The target is a DUF1905 domain-containing protein from Actinomycetota. The site is a patch of strands and loops with helices alongside, mixing exposed backbone, hydrophobic side chains and arginines. The binder is a nanobody, numbered sequentially rather than by an antibody scheme. Every structure and binding effect described here is predicted by computation, not measured.

Target: MPKFRAKIEAARGGGAFVSIPDDVVKKLGGRGRIAVESSIDGVPYRGSIVSMGAGPCLGVLKAIRAQLGKDVGDSVTVTVERDDRPRTVDVPEDLAVALRKAKARAAFDALSFSHQREHVQWIEEAKRAETRARRVTQTVEGLT

Starting nanobody: EVQLVESGGGLVQAGGSLRLSCVASGITSDDYILAWYRQPPGNERDWVATIFEELIFSADSVKGRFTVSRDNAKNTLYLQMNSLEPEDTATYYCWDMDRDIWGQGTLVTVSS

The predicted pose of the binder on its target:
């Protein structure tokens, strides 16, 4: 599991990142965006290594910097390994049945993880069965 | 199916401002990498800026003049261009890095 020291740098347009050494990128393999399971000073972070004009980098989110009490200019110890796990949302049975019936499961799966989760959360927040059924129907109709 | 549609281009005098929009259909979250590129007449496409999560990188040539932002509720990426110069004349494209999808482009012409 690659481990290295890095300095938190400011991105010219906004945000903060650490640069990923070339030898670490080679060990991880792949090209373009590399999904990783990482830690920054022991704080776990599922993120992506991206090349965005400054070479391969990993974002150090504001929330992570606040948790560490660190900012741009500070050094951190980083670990990374490939995150090959599919990002999945547990689709409730009623939505899954409705998606299959409308032949919309592929359209739902094509949504980002975050949007899949938003739809499921909206459905599951319903307090009454009739409201939940309506939200399932509306979700499926928006995909057809 | 992902589609990117740019708009907001036009003719502007040097020193002026424009705001470009890129509306992304089929992309509905902050987990994608979007970029602005531009192609000056008779030249290759040049990188302008990229956004992913909280990270925004921009080219040295536009530093301090161009600002990237997005509105997740509208699935729209913006490029605010200030202090425009004639060398900013180009067709501006939006690009989805993960899917390798380009918009059709919007033309910006900056007159001297």
């Amino acid at each position: 599991m690659p481990k290295f020291r890095a300095k938190i740098e400011a991105a010219r347009g906004g945000g903060a990142f650490v640069s990923i050494p070339d030898d670490v990128v080679k060990k991880l393999g792949g090209r373009g965006r590399i999904a990783v399971e990482s830690s920054i000073d022991g704080v776990p972070y599922r993120g992506s290594i991206v090349s965005m004009g400054a070479g391969p980098c990993l974002g150090v989110l504001k929330a992570i910097r606040a948790q560490l009490g660190k900012d741009v200019g500070d050094s951190v110890t980083v670990t990374v390994e490939r995150d090959d796990r599919p990002r999945t949302v547990d689709v409730p049975e009623d939505l899954a049945v409705a998606l299959r019936k409308a032949k919309a499961r592929a359209a739902f799966d094509a949504l980002s993880f975050s949007h899949q989760r938003e739809h499921v959360q909206w459905i599951e927040e319903a307090k009454r069965a009739e409201t939940r059924a309506r939200r399932v129907t509306q979700t499926v109709e928006g995909l057809t | 199916e992902v589609q990117l549609v740019e708009s907001g281009g036009g003719l502007v005098q040097a020193g002026g401002s424009l705001r470009l929009s890129c509306v992304a259909s089929g992309i509905t979250s902050d987990d994608y990498i979007l970029a602005w590129y531009r192609q000056p007449p008779g030249n290759e496409r040049d990188w302008v800026a990229t956004i992913f999560e909280e990270l925004i990188f921009s080219a040295d040539s536009v530093k301090g003049r161009f600002t990237v932002s997005r509105d997740n509720a509208k699935n729209t990426l913006y490029l605010q261009m200030n202090s425009l110069e004639p060398e900013d004349t180009a067709t501006y494209y939006c690009w989805d890095m993960d899917r390798d999808i380009w918009g059709q482009g919007t033309l910006v012409t900056v007159s001297s």

Mutations are always in the binder, and each mutant is compared with the parent, the best design so far.

## Mutant 1

We change S to D at position 29 (CDR1), and E to Q at 53 and S to Y at 58 (CDR2). S29 has no steady contact, E53 hydrogen-bonds to target Y45, and S58 grazes target R12.

With these mutations, the binder is predicted to bind better, so this becomes the parent. Q53 gives up the hydrogen bond, but Y58 packs on target G13, and D29 and D31 form salt bridges with target R117 and R87, respectively. Pairing acids with arginines plausibly helps.

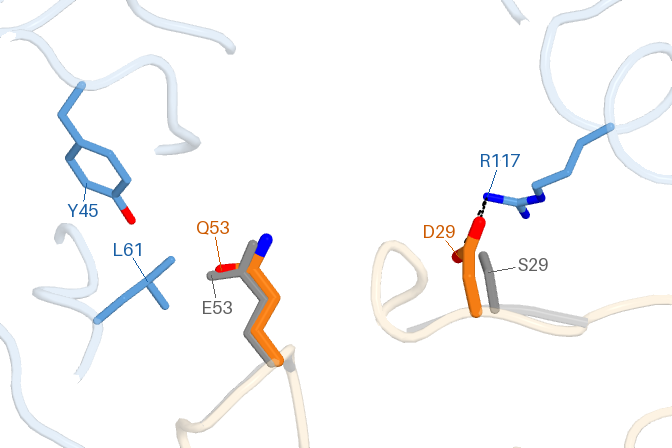
S to D at 29 and E to Q at 53 near target Y45, L61 and R117, with the old binder overlaid on the new pose (old side chains gray, new orange, target blue). The close-ups each come from a single predicted structure, whose polar contacts are dashed; the discussion ignores those that don't recur across predictions.

## Mutant 2

Next come L to Y at position 55, Y to E at 58 and R to L at 99 (CDR3). L55 lies against target G15, A16, F17, M52 and G59, Y58 against target G13, and R99 brushes target S114.

The predicted verdict is a loss. Y55 hydrogen-bonds to the backbone of target V60 but keeps only the glycines as packing partners. E58 and L99 contribute little contact, and D29's salt bridge disappears. Lost hydrophobic packing may be part of the cost.

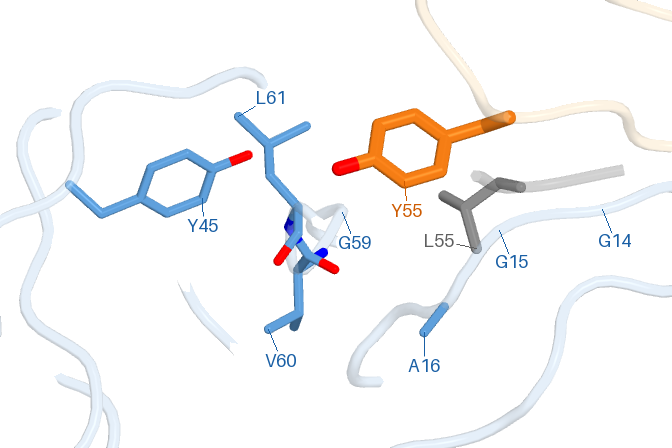
L to Y at 55, with target G15, A16, G59 and V60.

## Mutant 3

We try Y to T at position 32, I to L at 56 and M to L at 97. Y32 grazes target R117, I56 pairs its backbone with target G13 and G14, and M97 rests on target G32 and R33.

This variant is predicted to engage the target about as strongly as the parent, which stays. L56 keeps the backbone hydrogen bonds, T32 remains marginal, and L97 packs on target M52 instead, apparently an even trade.

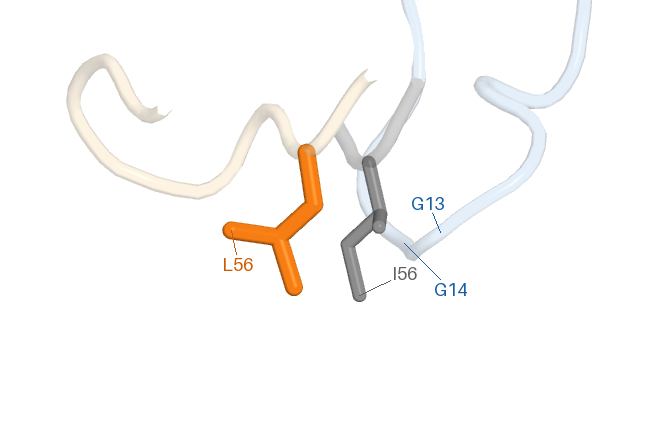
I to L at 56, beside target G13 and G14.

## Mutant 4

The mutations are I to Y at position 56, Y to N at 58 and D to Q at 98. I56 and Y58 pack on target G13, while D98 forms a salt bridge with target R33.

Given these, the binder is expected to bind far worse. Y56 keeps the backbone pairing and N58 gains a backbone hydrogen bond to target R12, but the pose shifts and both D29's and D98's salt bridges go. Removing the charge at 98 is a plausible cause.

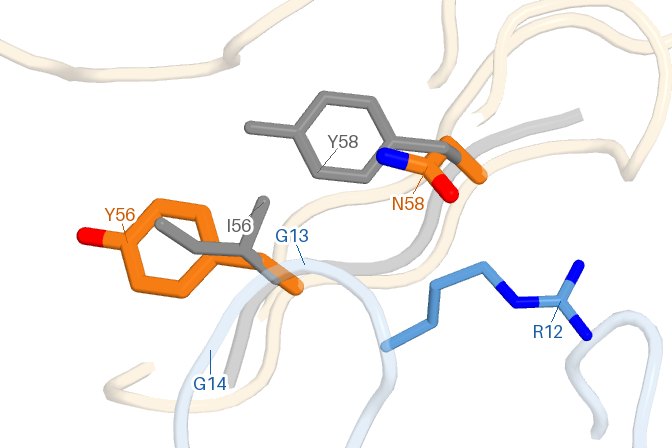
I to Y at 56 and Y to N at 58, with target R12, G13 and G14.

## Mutant 5

We change I to E at position 51 and F to Y at 57. I51 only skims target M52, whereas F57 nestles among target A11, F17, M52, A54 and C57.

The computed verdict is a large loss. No reliable pose emerges, so contacts cannot explain it. A new charge or hydroxyl in hydrophobic surroundings could be responsible.

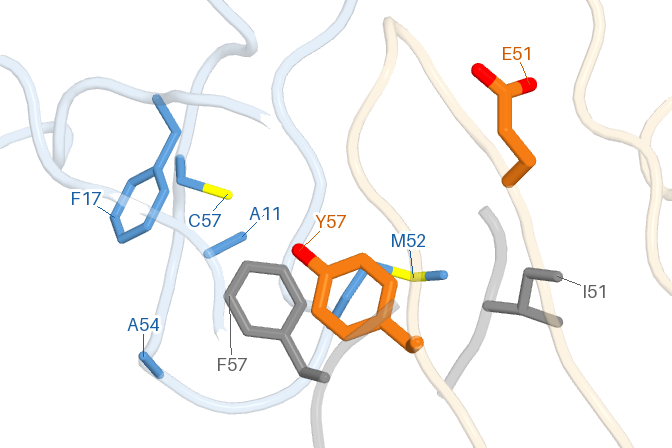
F to Y at 57 and I to E at 51, with target A11, F17, M52, A54 and C57.

## Mutant 6

Now we make T to I at position 28 and F to L at 57. T28 touches target Q121, and F57 occupies the same hydrophobic patch.

This variant is predicted to bind more strongly and becomes the parent. I28 has no steady contact, L57 packs only on target A11, and L55 loses partners. However, binder I33 and A35 reach target M52, and binder W47 reaches target A54. The smaller leucine may let these neighbors settle closer.

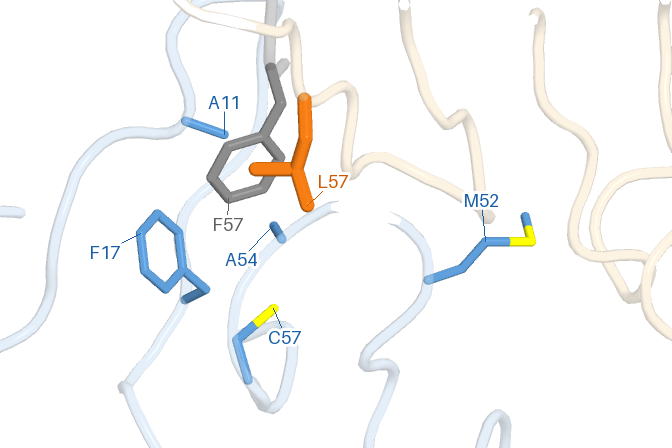
F to L at 57, among target A11, F17, M52, A54 and C57.

## Mutant 7

We test D to W at position 29, M to L at 97 and D to E at 100. In this parent neither aspartate has a steady contact, and M97 touches target G32, R33 and M52.

So mutated, the binder is expected to bind better, and all three mutations carry forward. W29 packs on target R117 and Q121, L97 keeps target G32 and M52, and E100 stays unengaged. Binder Y32 gains a hydrogen bond to target S114, and D98 takes over target R87 from D31. Tryptophan's broad ring suits long side chains and may explain the gain.

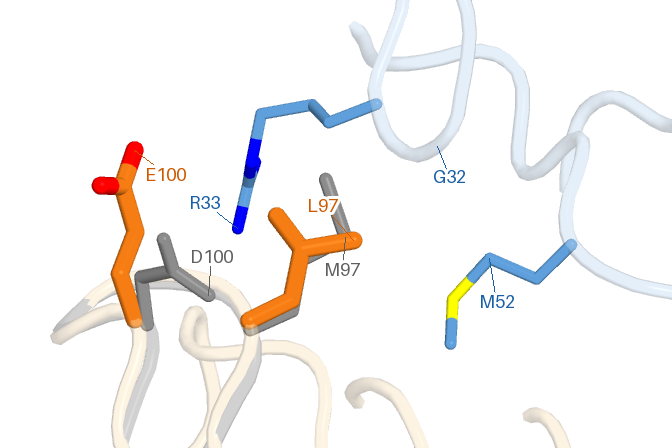
M to L at 97 and D to E at 100, with target G32, R33 and M52 and the old binder overlaid on the new pose.

## Mutant 8

We change Y to D at position 32 and D to I at 98. Y32 packs on target F113 and R117 and hydrogen-bonds to target S114. D98 bridges target R33 and R87.

The predicted verdict is a large loss. D32 pairs with target R117 and I98 packs on target F113, but these seem poor replacements for the ring's contacts and D98's salt bridges.

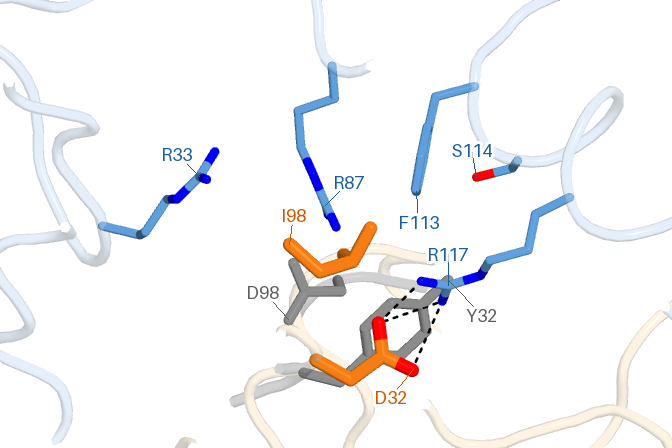
D to I at 98 and Y to D at 32, with target R33, R87, F113, S114 and R117.

## Mutant 9

Here we make L to Y at position 57 and Y to V at 58. L57 now only skirts its hydrophobic patch, and Y58 lies against target R12.

This variant is predicted to bind much less strongly. Y57 packs on target A54 and V58 still meets target R12, so contacts explain little. Both mutants with Y57 fare badly, hinting that its hydroxyl is unwelcome.

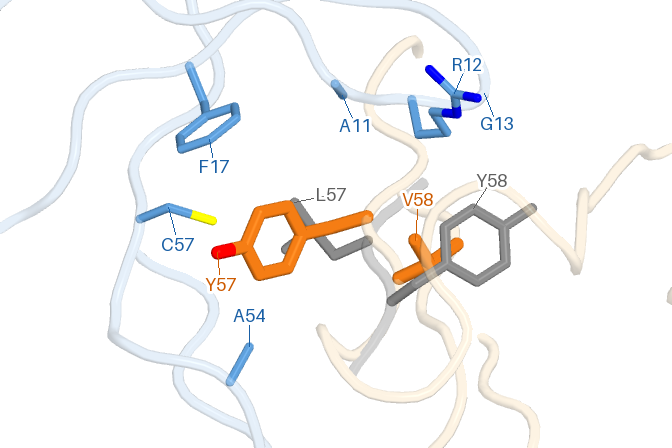
L to Y at 57 and Y to V at 58, with target A11, R12, F17 and A54.

## Mutant 10

We try W to D at position 29 and I to L at 56. W29 covers target R117 and Q121, and I56 pairs with the backbone of target G13 and G14.

With these, the binder is predicted to bind worse. D29 makes polar bonds to both of tryptophan's partners, while L56 loses the backbone pairing it kept in mutant 3. Ring packing may outweigh exposed polar bonds, though either mutation could be responsible.

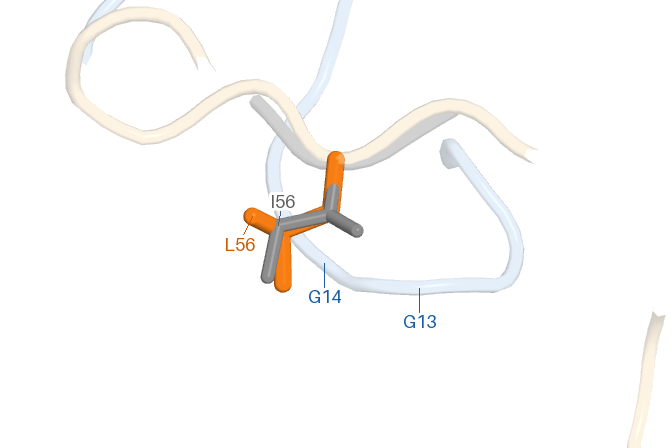
I to L at 56, next to target G13 and G14.

## Mutant 11

The mutations are T to V at position 50 and F to L at 52. T50 grazes target V50 and M52, and F52 packs on target S48 and V50.

The computed verdict is neutral, and the parent stays. Both new side chains touch only lightly. Binder V2 gains packing on target E118 and D31 a salt bridge with target R87, perhaps compensating.

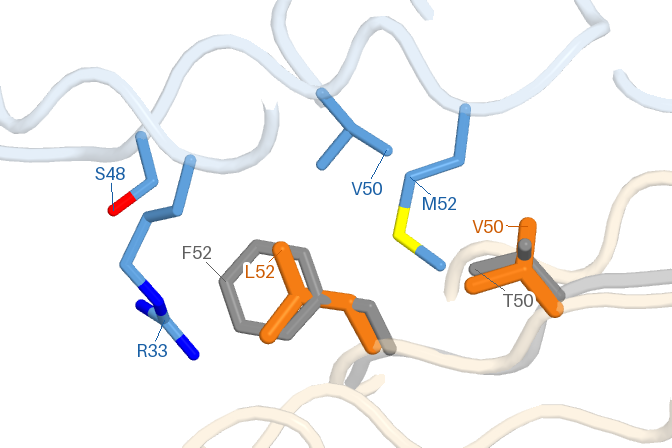
F to L at 52 and T to V at 50, with target R33, S48, V50 and M52.

## Mutant 12

We change D to S at position 31, L to M at 55 and D to N at 98. D31 bonds to target R33 through its backbone and R117 through its charge. L55 touches target F17, and D98 bridges target R33 and R87.

This variant is predicted to bind far less strongly. M55 packs more widely and S31 hydrogen-bonds to target R117, but both acids' salt bridges vanish. Asparagine resembles aspartate in shape, which suggests that charge matters.

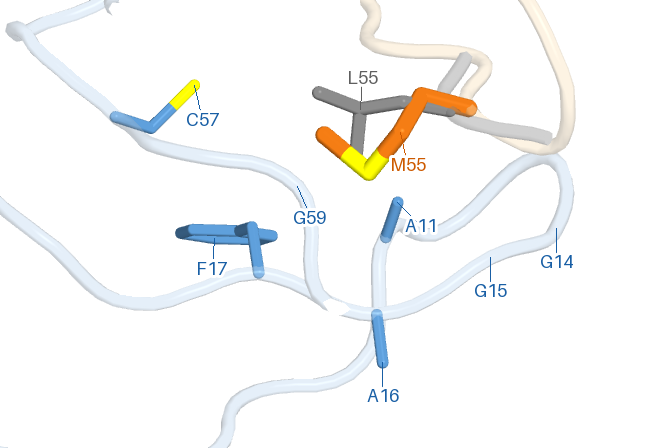
L to M at 55, with target A11, G15, A16 and F17.

## Mutant 13

Next are D to E at position 31, I to M at 56 and D to T at 98. The aspartates hold target R33, R87 and R117, and I56 pairs with target G13 and G14.

Given these, the binder is expected to bind far worse. E31 keeps the salt bridge and M56 the backbone pairing, but T98 loses contact, and binder Y32 releases target S114 and R117. Suspicion again falls on position 98.

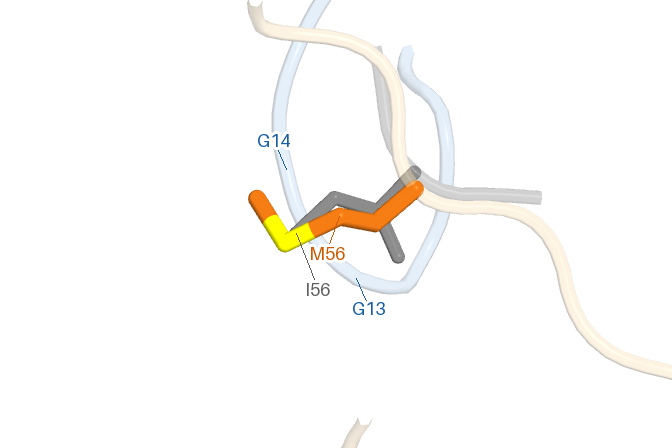
I to M at 56, beside target G13 and G14.

## Mutant 14

We make E to P at position 54 and L to Q at 97. E54 hydrogen-bonds to the backbones of target G15 and K62 and packs on target L61. L97 touches target G32 and M52.

The predicted verdict is a large loss. P54 keeps only the packing, Q97 makes glancing contacts, and the pose shifts, detaching W29. Proline lacks a backbone NH and glutamine is polar, so both plausibly contribute.

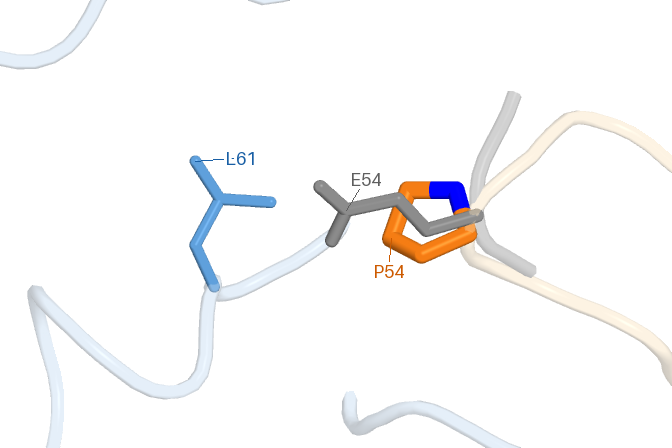
E to P at 54 near target L61, with the old binder overlaid on the new pose.

## Mutant 15

We test Y to I at position 32, L to I at 55 and L to P at 97. Y32 contacts target F113, S114 and R117, L55 target F17, and L97 target G32 and M52.

This variant is predicted to bind much more weakly. I32 loses contact, I55 moves to target G15, and P97 retains only target M52. Despite new salt bridges elsewhere, binder I27 and W29 detach, suggesting that CDR1 has lost its hold on the helices.

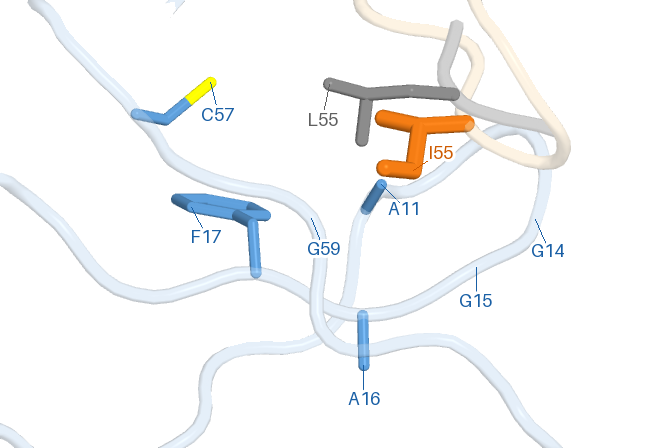
L to I at 55, with target G15, A16 and F17.

## Mutant 16

We change F to M at position 52, E to R at 54 and Y to W at 58. F52 packs on target S48 and V50, E54 contacts target G15, L61 and K62, and Y58 meets target R12.

So mutated, the binder is predicted to bind far worse. The pose is too uncertain to interpret, though reversing a charge near target K62 and R65 could cause repulsion.

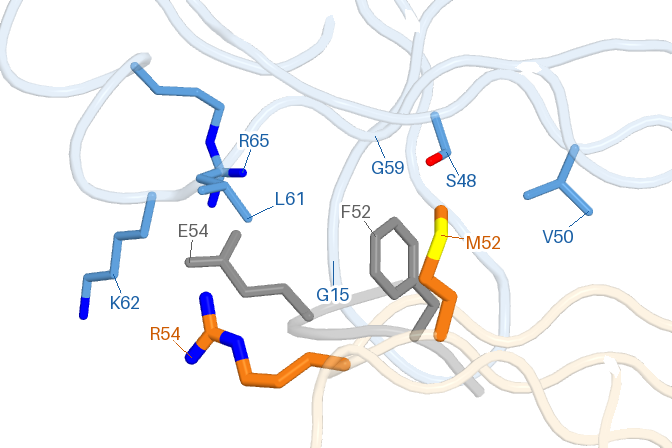
E to R at 54 and F to M at 52, with target S48, V50, L61, K62 and R65.

## What the target wants

The best design is mutant 7, which also inherits mutations from mutants 1 and 6. It has a confidently modelled interface and is predicted to bind far better than the start.

Final nanobody: EVQLVESGGGLVQAGGSLRLSCVASGIIWDDYILAWYRQPPGNERDWVATIFQELILYADSVKGRFTVSRDNAKNTLYLQMNSLEPEDTATYYCWDLDREIWGQGTLVTVSS

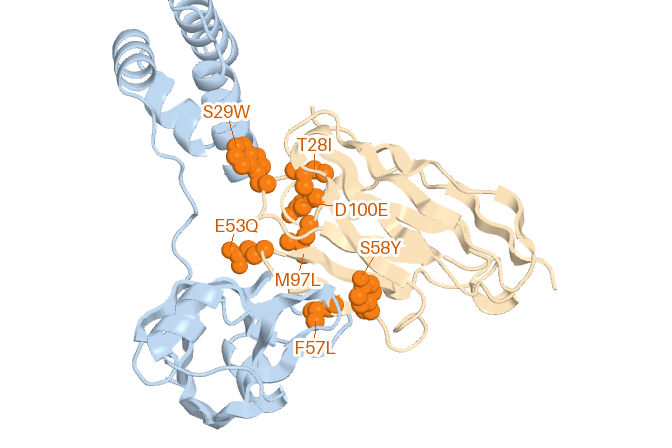
The final complex, with target pale blue, binder pale orange and side chains that differ from the start as orange spheres.

No mutation was tested alone, so individual preferences are inferences. In CDR1, the predictions favor aromatic W29 and Y32 against target R117 and its helical neighbors, with an acid at 31. In CDR2, they favor E54 and I56 bonding to the backbone of target G13 to G15, leucines at 55 and 57 by the hydrophobic patch, and Y58 against target R12. Positions 50 and 52 appear to tolerate modest hydrophobic changes. In CDR3, they favor a hydrophobic side chain at 97 on target M52, and D98 between target R33 and R87.

Above all, the predictions argue against neutralizing position 98, since every such mutant is computed to fare far worse. They also disfavor tyrosine at 57, proline or arginine at 54, and proline or glutamine at 97.